The target is a Transposase IS204/IS1001/IS1096/IS1165 zinc-finger domain-containing protein from Methanoregulaceae.

Target sequence: MIDNPKENAKNVPRTIARKYLVPNMLVDIIQSAICGFEGKKFENLASCPFCRGEVTGYDYKKRHFASIIGPGGTRTIEVHVKRFSCRQCGRISAAEAPFYPDTRVGRPVVDLCITLSEKMPYHRTARVLEQMGLAIDRGSVRNYARRDIGPIPCTDIYGFRIPMSVITLSLYPRGG

Starting nanobody, numbered sequentially along its chain: EVQLVESGGGLVQAGGSLRLSCVASGINANLDAMAWYRQPPGNERDWVATILGDRLYYADSVKGRFTVSRDNAKNTLYLQMNSLEPEDTATYYCWDLLRPIWGQGTLVTVSS

This is the structural model for those sequences.
């Protein structure tokens, strides 16, 4: 059963109702920042991180960056990360790419989980992210929001704590 | 350090127009990601408009009446306010999204 949003908003204090509604501006900012990564290739690795030896190209690995909700349903944003083999020790290493260790989404998504959860519970963070067009479940939000990755510079937009990196990504899309 | 100075507020009759200015100064000041907010008397600040690169966003309450623009040569952000209503009475602030610094504000009073 789908609740009537107008009836629910009528029974909620005006200030609280505004907190739950994501303006189209934020949706556009988040979508442009995330979609700018679609299909990008990350190919930079200066040397073997284990022995500092010379590296040579090995292959490309597709990595899930985000799942976004569009008019035609949910679609996946993937990036390509080049891997290298070390000529000296033989180990395989990946190019620098916008992922934190042990995560299955790109850094901007993890950052949003953390900064939004500073002012609201994880289930509300998940609903706000869904309104922003990001498909991510509450369990994943809880997992990522608990990560200690250091300070994330933020700005306040319409009552939401948004990473400044997301604003910059939306403003200046770039290749990797 | 960036500083923001708003000006252009004043008393205006309903239906009138005003243009607000926000001059940004200091090292590395720029207007790439800027917003206008307003604080009605006795209320919290409300978002009015945002300019992000070449994209413009407006609150529903001001769409069609207010226009944001900037002059990068003068480091000045503008808010053109037309068809003013008493509900537009507020102190108007500019805001730098990438350097979250508020200006001092400029008061707009719209009389009926």
């Amino acid at each position: 059963m789908i609740d009537n949003p107008k009836e629910n908003a009528k029974n909620v204090p005006r200030t609280i109702a505004r907190k739950y509604l994501v303006p189209n501006m934020l949706v556009d900012i988040i979508q442009s920042a995330i979609c700018g990564f679609e299909g990008k290739k990350f190919e930079n690795l200066a040397s073997c991180p284990f022995c500092r030896g010379e590296v040579t190209g090995y292959d490309y690995k597709k990595r899930h960056f985000a799942s976004i909700i569009g008019p035609g349903g949910t679609r996946t944003i993937e990036v390509h990360v080049k891997r290298f083999s070390c000529r000296q020790c033989g180990r395989i290493s990946a190019a620098e790419a916008p992922f934190y260790p042990d995560t299955r989404v790109g850094r901007p998504v993890v950052d949003l989980c953390i900064t939004l959860s500073e002012k609201m519970p994880y289930h509300r963070t998940a609903r706000v992210l869904e309104q922003m067009g990001l498909a991510i479940d509450r369990g994943s939000v809880r997992n990522y929001a608990r990560r200690d990755i250091g300070p994330i510079p933020c700005t306040d937009i319409y009552g939401f704590r948004i990473p400044m990196s997301v604003i910059t990504l939306s403003l200046y899309p770039r290749g990797g | 350090e960036v500083q923001l100075v708003e000006s252009g507020g004043g008393l205006v009759q309903a239906g009138g127009s005003l243009r607000l200015s926000c001059v940004a100064s200091g090292i590395n000041a720029n207007l790439d990601a800027m917003a206008w907010y307003r604080q009605p008397p006795g209320n919290e600040r409300d978002w009015v408009a945002t300019i992000l690169g070449d994209r413009l966003y407006y609150a529903d309450s001001v769409k069609g009446r207010f226009t944001v623009s900037r002059d990068n040569a003068k480091n000045t952000l503008y808010l053109q306010m037309n068809s003013l209503e008493p509900e537009d009475t507020a102190t108007y602030y500019c805001w730098d999204l990438l350097r979250p610094i508020w200006g001092q504000g400029t008061l707009v009073t719209v009389s009926s």

Every binding outcome here rests on an assessment of predicted structures, so both are computed rather than measured.

## Candidate 1: p.Arg55Lys

With p.Arg55Lys in CDR2, the binder ranks far lower than the starting design, which remains the current lead. Arg55 hydrogen-bonds to target Ser32 and Ser170, including the Ser170 backbone, whereas the lysine variant cannot be placed reliably. Lysine keeps the charge, so arginine's reach and branched array of hydrogen-bond donors probably matter.

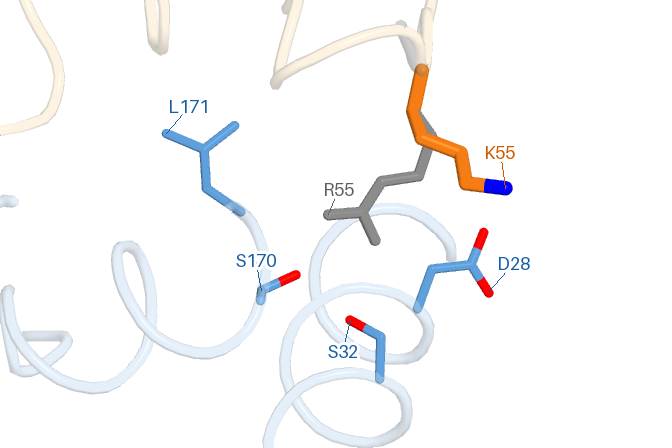
Binder p.Arg55Lys overlaid on the earlier pose, with the old side chain gray, the new one orange, and target Asp28, Ser32, Ser170 and Leu171 blue. In every panel, a dashed line is a polar contact in that particular model; the text follows the consensus of the predictions, so the two can differ.

## Candidate 2: p.Pro100Arg

The CDR3 mutation p.Pro100Arg makes predicted affinity fall sharply and is discarded. Pro100 rests against target Met164, and no dependable pose emerges with arginine. A flexible, charged side chain may be a poor substitute for a compact ring that also restrains the backbone.

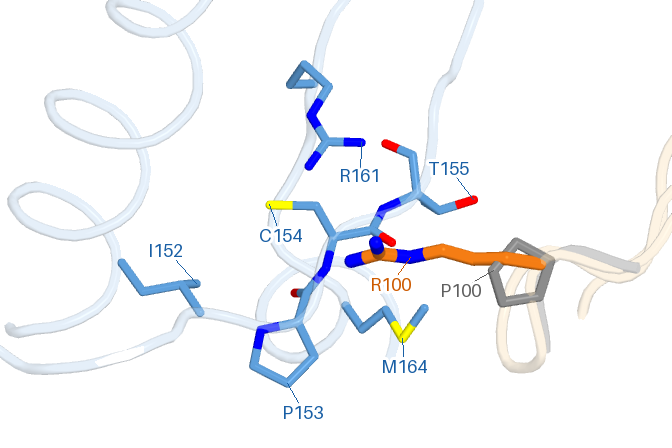
Binder p.Pro100Arg on the earlier pose, near target Thr155, Arg161 and Met164.

## Candidate 3: p.Asp32Glu

Carrying p.Asp32Glu in CDR1, this candidate ranks higher and becomes the current lead. The longer glutamate keeps aspartate's contact with target Leu171 but loses its hydrogen bond to Tyr172. Elsewhere, binder Tyr37 and Trp95 gain hydrogen bonds to the target backbone at Tyr158 and Asp156, respectively. The benefit may therefore be indirect, since the local contacts alone do not explain it.

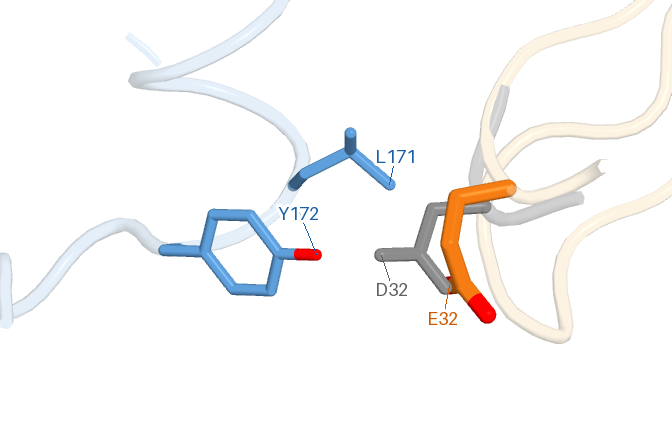
Binder p.Asp32Glu beside target Leu171 and Tyr172.

## Candidate 4: p.Leu52Ser

After p.Leu52Ser in CDR2, predicted affinity falls far below that of the current lead. Leu52 nestles against target Ile29 and Leu171, both in helices, while the serine variant's placement is uncertain. A small polar group likely leaves these hydrophobic side chains poorly covered.

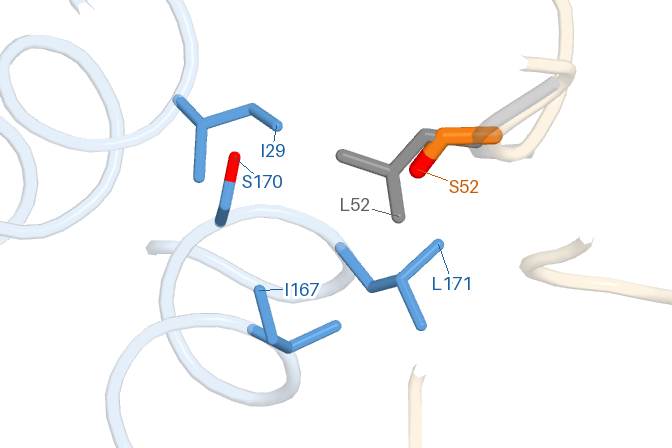
Binder p.Leu52Ser superimposed on the earlier pose, with target Ile29, Ile167 and Leu171.

## Candidate 5: p.Pro100Leu

The p.Pro100Leu candidate ranks much lower, so proline stays. Leucine retains the contact with target Met164 and adds one with Thr155, but the binder shifts position. Extra contact need not help, and here it may fail to make up for a change in loop shape.

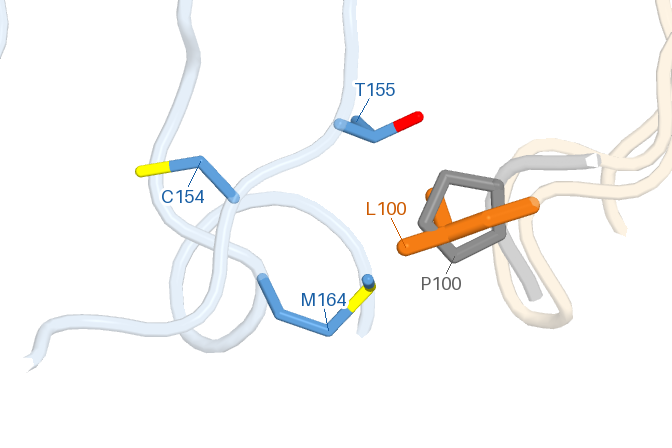
Binder p.Pro100Leu with target Cys154, Thr155 and Met164.

## Candidate 6: p.Pro100Val

With p.Pro100Val, predicted affinity falls steeply against the current lead. Proline's packing against target Met164 gives way to a complex that cannot be modelled with confidence. Charged and hydrophobic replacements alike fare poorly, which suggests that proline's backbone constraint is what this position needs.

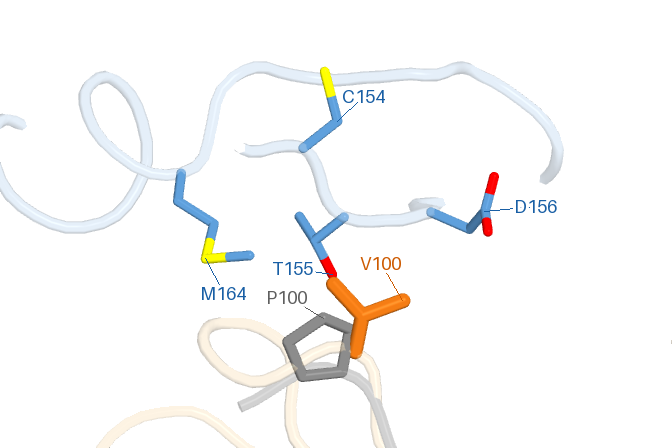
Binder p.Pro100Val laid over the earlier pose, near target Thr155, Asp156 and Met164.

## Candidate 7: p.Leu97Ile

On introducing p.Leu97Ile in CDR3, predicted affinity rises, and the mutation joins Glu32 in the current lead. Like leucine, isoleucine hydrogen-bonds through its backbone to target Thr155 and contacts Ile157 and Ile167. It also packs against Thr155, which lies in a strand. Branching closer to the backbone plausibly fits this surface more snugly.

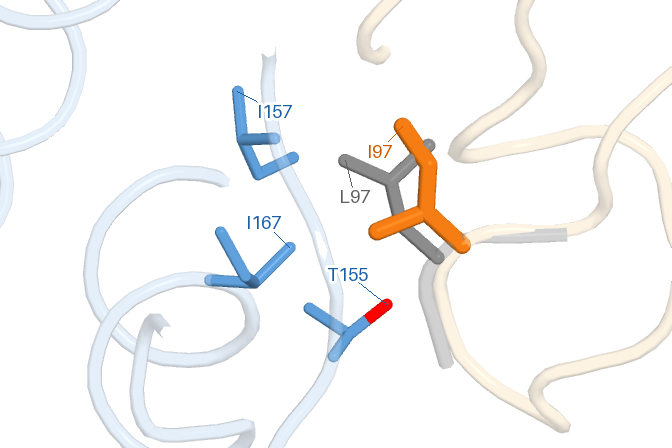
Binder p.Leu97Ile among target Thr155, Ile157 and Ile167.

## Candidate 8: p.Trp95Gln

Adding p.Trp95Gln in CDR3 gives a design that ranks higher and takes over as the current lead. Glutamine preserves the hydrogen bond to the backbone of target Asp156 while giving up tryptophan's packing on that residue. Binder Leu98 also regains a contact with target Met164 seen in the starting design. The slimmer amide may supply the useful bond while letting the loop settle.

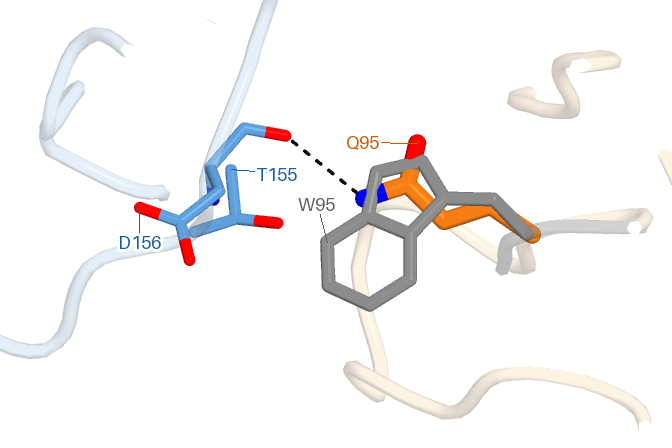
Binder p.Trp95Gln next to target Thr155 and Asp156.

## Candidate 9: p.Ala33Pro

In CDR1, p.Ala33Pro ranks far lower and is not kept. Ala33 only grazes target Ile167 and Leu171, yet the proline variant has no trustworthy pose. The ring may crowd the site or distort the local backbone.

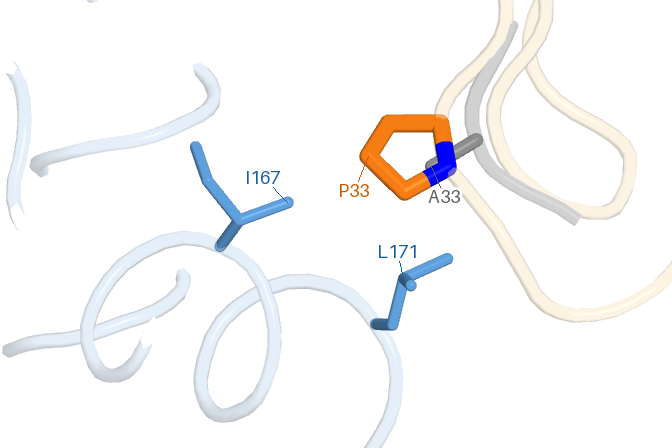
Binder p.Ala33Pro on the earlier pose, facing target Ile167 and Leu171.

## Candidate 10: p.Leu52Ala

Trimming the side chain with p.Leu52Ala brings a large fall in predicted affinity, leaving the current lead unchanged. Leucine spans target Ile29 and Leu171, but with alanine the binding arrangement is unresolved. Since alanine is nonpolar, lost bulk is a likelier shared explanation for this and the serine result than polarity.

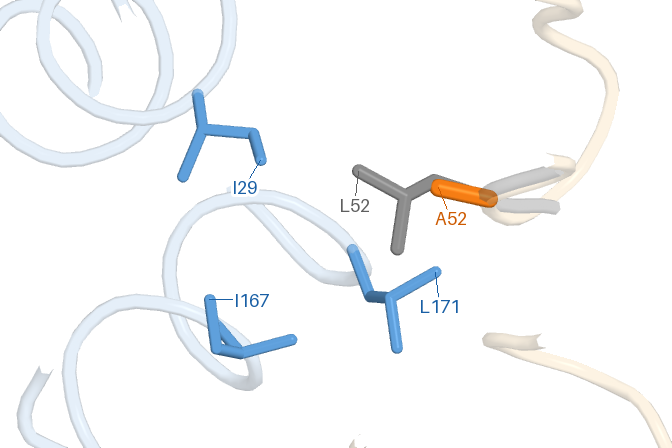
Binder p.Leu52Ala overlaid on the earlier pose, with target Ile29, Ile167 and Leu171.

## Candidate 11: p.Tyr57Phe

The CDR2 mutation p.Tyr57Phe ranks far below the current lead. Tyrosine lies against target Met25 and Asp28, whereas phenylalanine meets Asp28, Ile29 and Ser32. Binder Arg55 gains a hydrogen bond to the target's Ser32 backbone, but binder Tyr37, Thr50 and Leu52 lose their respective contacts with target Tyr158, Met25 and Ile29. The hydroxyl may help position the ring, with consequences across the interface.

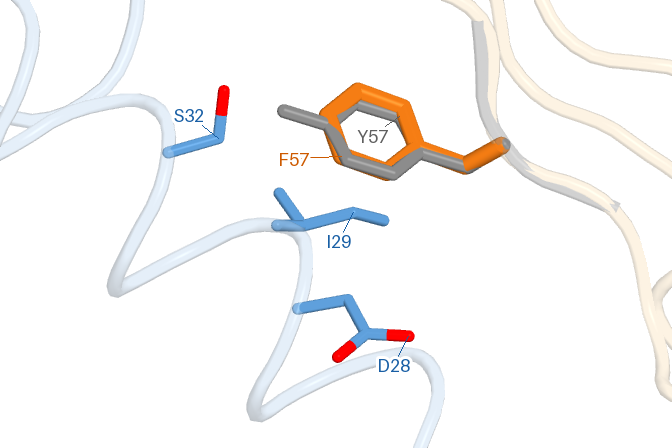
Binder p.Tyr57Phe with target Asp28, Ile29 and Ser32, the old binder laid onto the new pose.

## Candidate 12: p.Tyr57Lys

For p.Tyr57Lys, predicted affinity falls heavily, and tyrosine is retained. Without the ring that covers target Met25 and Asp28, no convincing complex is found. Lysine could in principle pair with that aspartate, but the site seems to prefer tyrosine's combination of flat ring and polar tip.

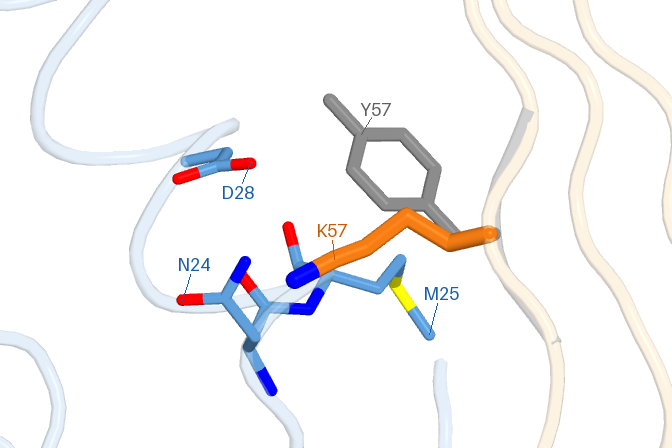
Binder p.Tyr57Lys on the earlier pose, beside target Asn24, Met25 and Asp28.

## Candidate 13: p.Ala33Leu

A binder with p.Ala33Leu ranks much lower and is set aside. Alanine's light contact with target Ile167 and Leu171 might suggest space to fill, but the leucine variant finds no reliable placement. Sparse contact does not necessarily mean spare room.

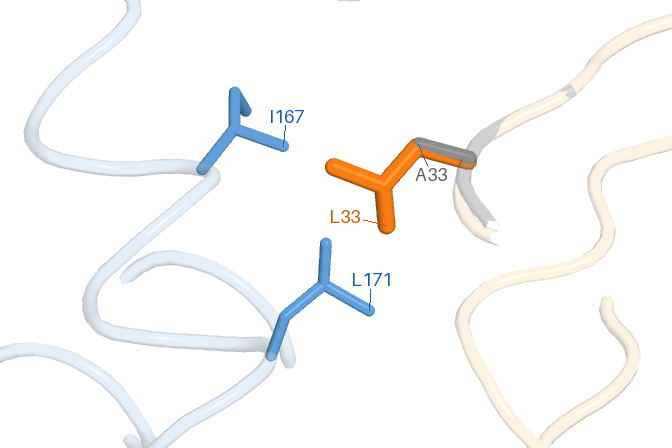
Binder p.Ala33Leu superimposed on the earlier pose, near target Ile167 and Leu171.

## Candidate 14: p.Ala33Trp

With p.Ala33Trp, predicted affinity falls far short of the current lead's. Where alanine brushes target Ile167 and Leu171, tryptophan leaves the pose in doubt. Proline, leucine and tryptophan are all larger than alanine, so limited space is a plausible common cause.

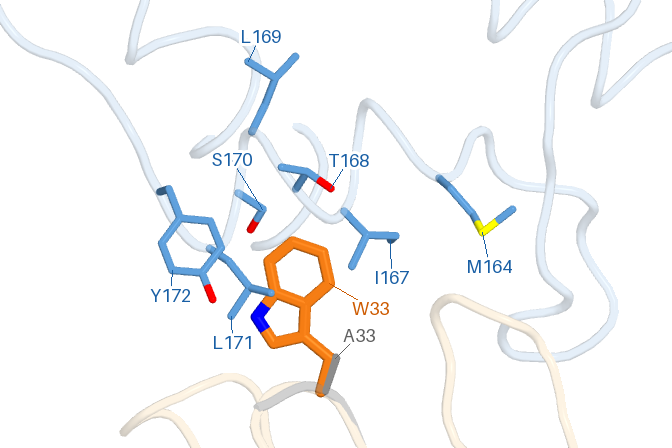
Binder p.Ala33Trp laid over the earlier pose, with target Met164 and Ile167 through Tyr172.

## Candidate 15: p.Leu52Val

The p.Leu52Val candidate ranks lower and is dropped, though its setback is milder than those with serine or alanine. Valine still touches target Leu171 but no longer reaches Ile29. Binder Arg55 gains a salt bridge with target Asp28, while binder Leu98 loses contact with target Met164. The series suggests that valine supplies only part of the hydrophobic reach needed here.

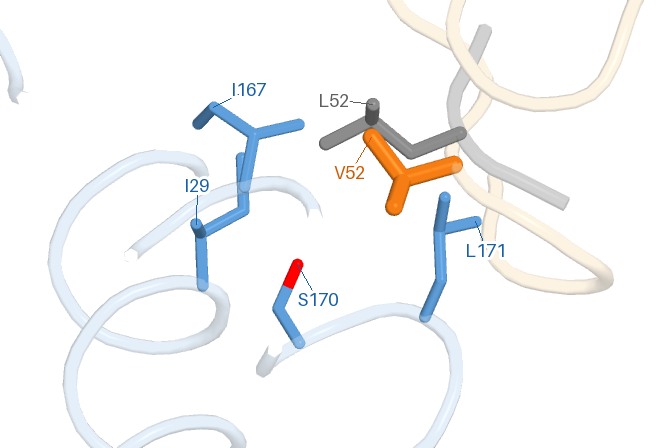
Binder p.Leu52Val with target Ile29, Ile167, Ser170 and Leu171.

## The resulting design

The best design is candidate 8, which carries p.Asp32Glu/p.Trp95Gln/p.Leu97Ile. It ranks far higher than the starting nanobody, and its interface is predicted with confidence.

Final sequence: EVQLVESGGGLVQAGGSLRLSCVASGINANLEAMAWYRQPPGNERDWVATILGDRLYYADSVKGRFTVSRDNAKNTLYLQMNSLEPEDTATYYCQDILRPIWGQGTLVTVSS

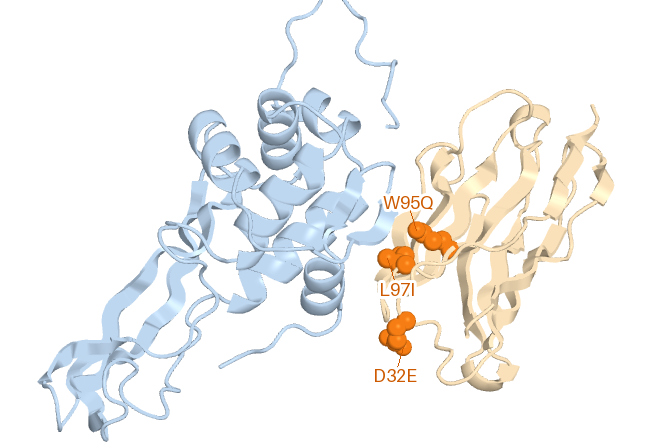
The final complex, with the target pale blue, the binder pale orange and the side chains changed by p.Asp32Glu/p.Trp95Gln/p.Leu97Ile as orange spheres.

## What this target wants

The predictions favor a binder that covers the target's hydrophobic helical surfaces and hydrogen-bonds along its stretch from Thr155 to Tyr158. Binder Ile97, Gln95 and Tyr37 provide those bonds, with a beta-branched side chain preferred at 97 and a slim amide at 95. Binder Leu98 and Pro100 cover target Met164, and glutamate is preferred to aspartate at binder position 32, beside target Leu171.

In CDR2, the predictions favor leucine at 52 to span target Ile29 and Leu171, arginine at 55 to bond with target Ser32 and Ser170, and tyrosine at 57 against target Met25 and Asp28. Binder Trp47 and Thr50 also cover target Met25, although alternatives there are untested.

The predictions argue against enlarging binder Ala33, shortening Leu52 or replacing Pro100, and against assuming that lysine can stand in for Arg55 or phenylalanine for Tyr57.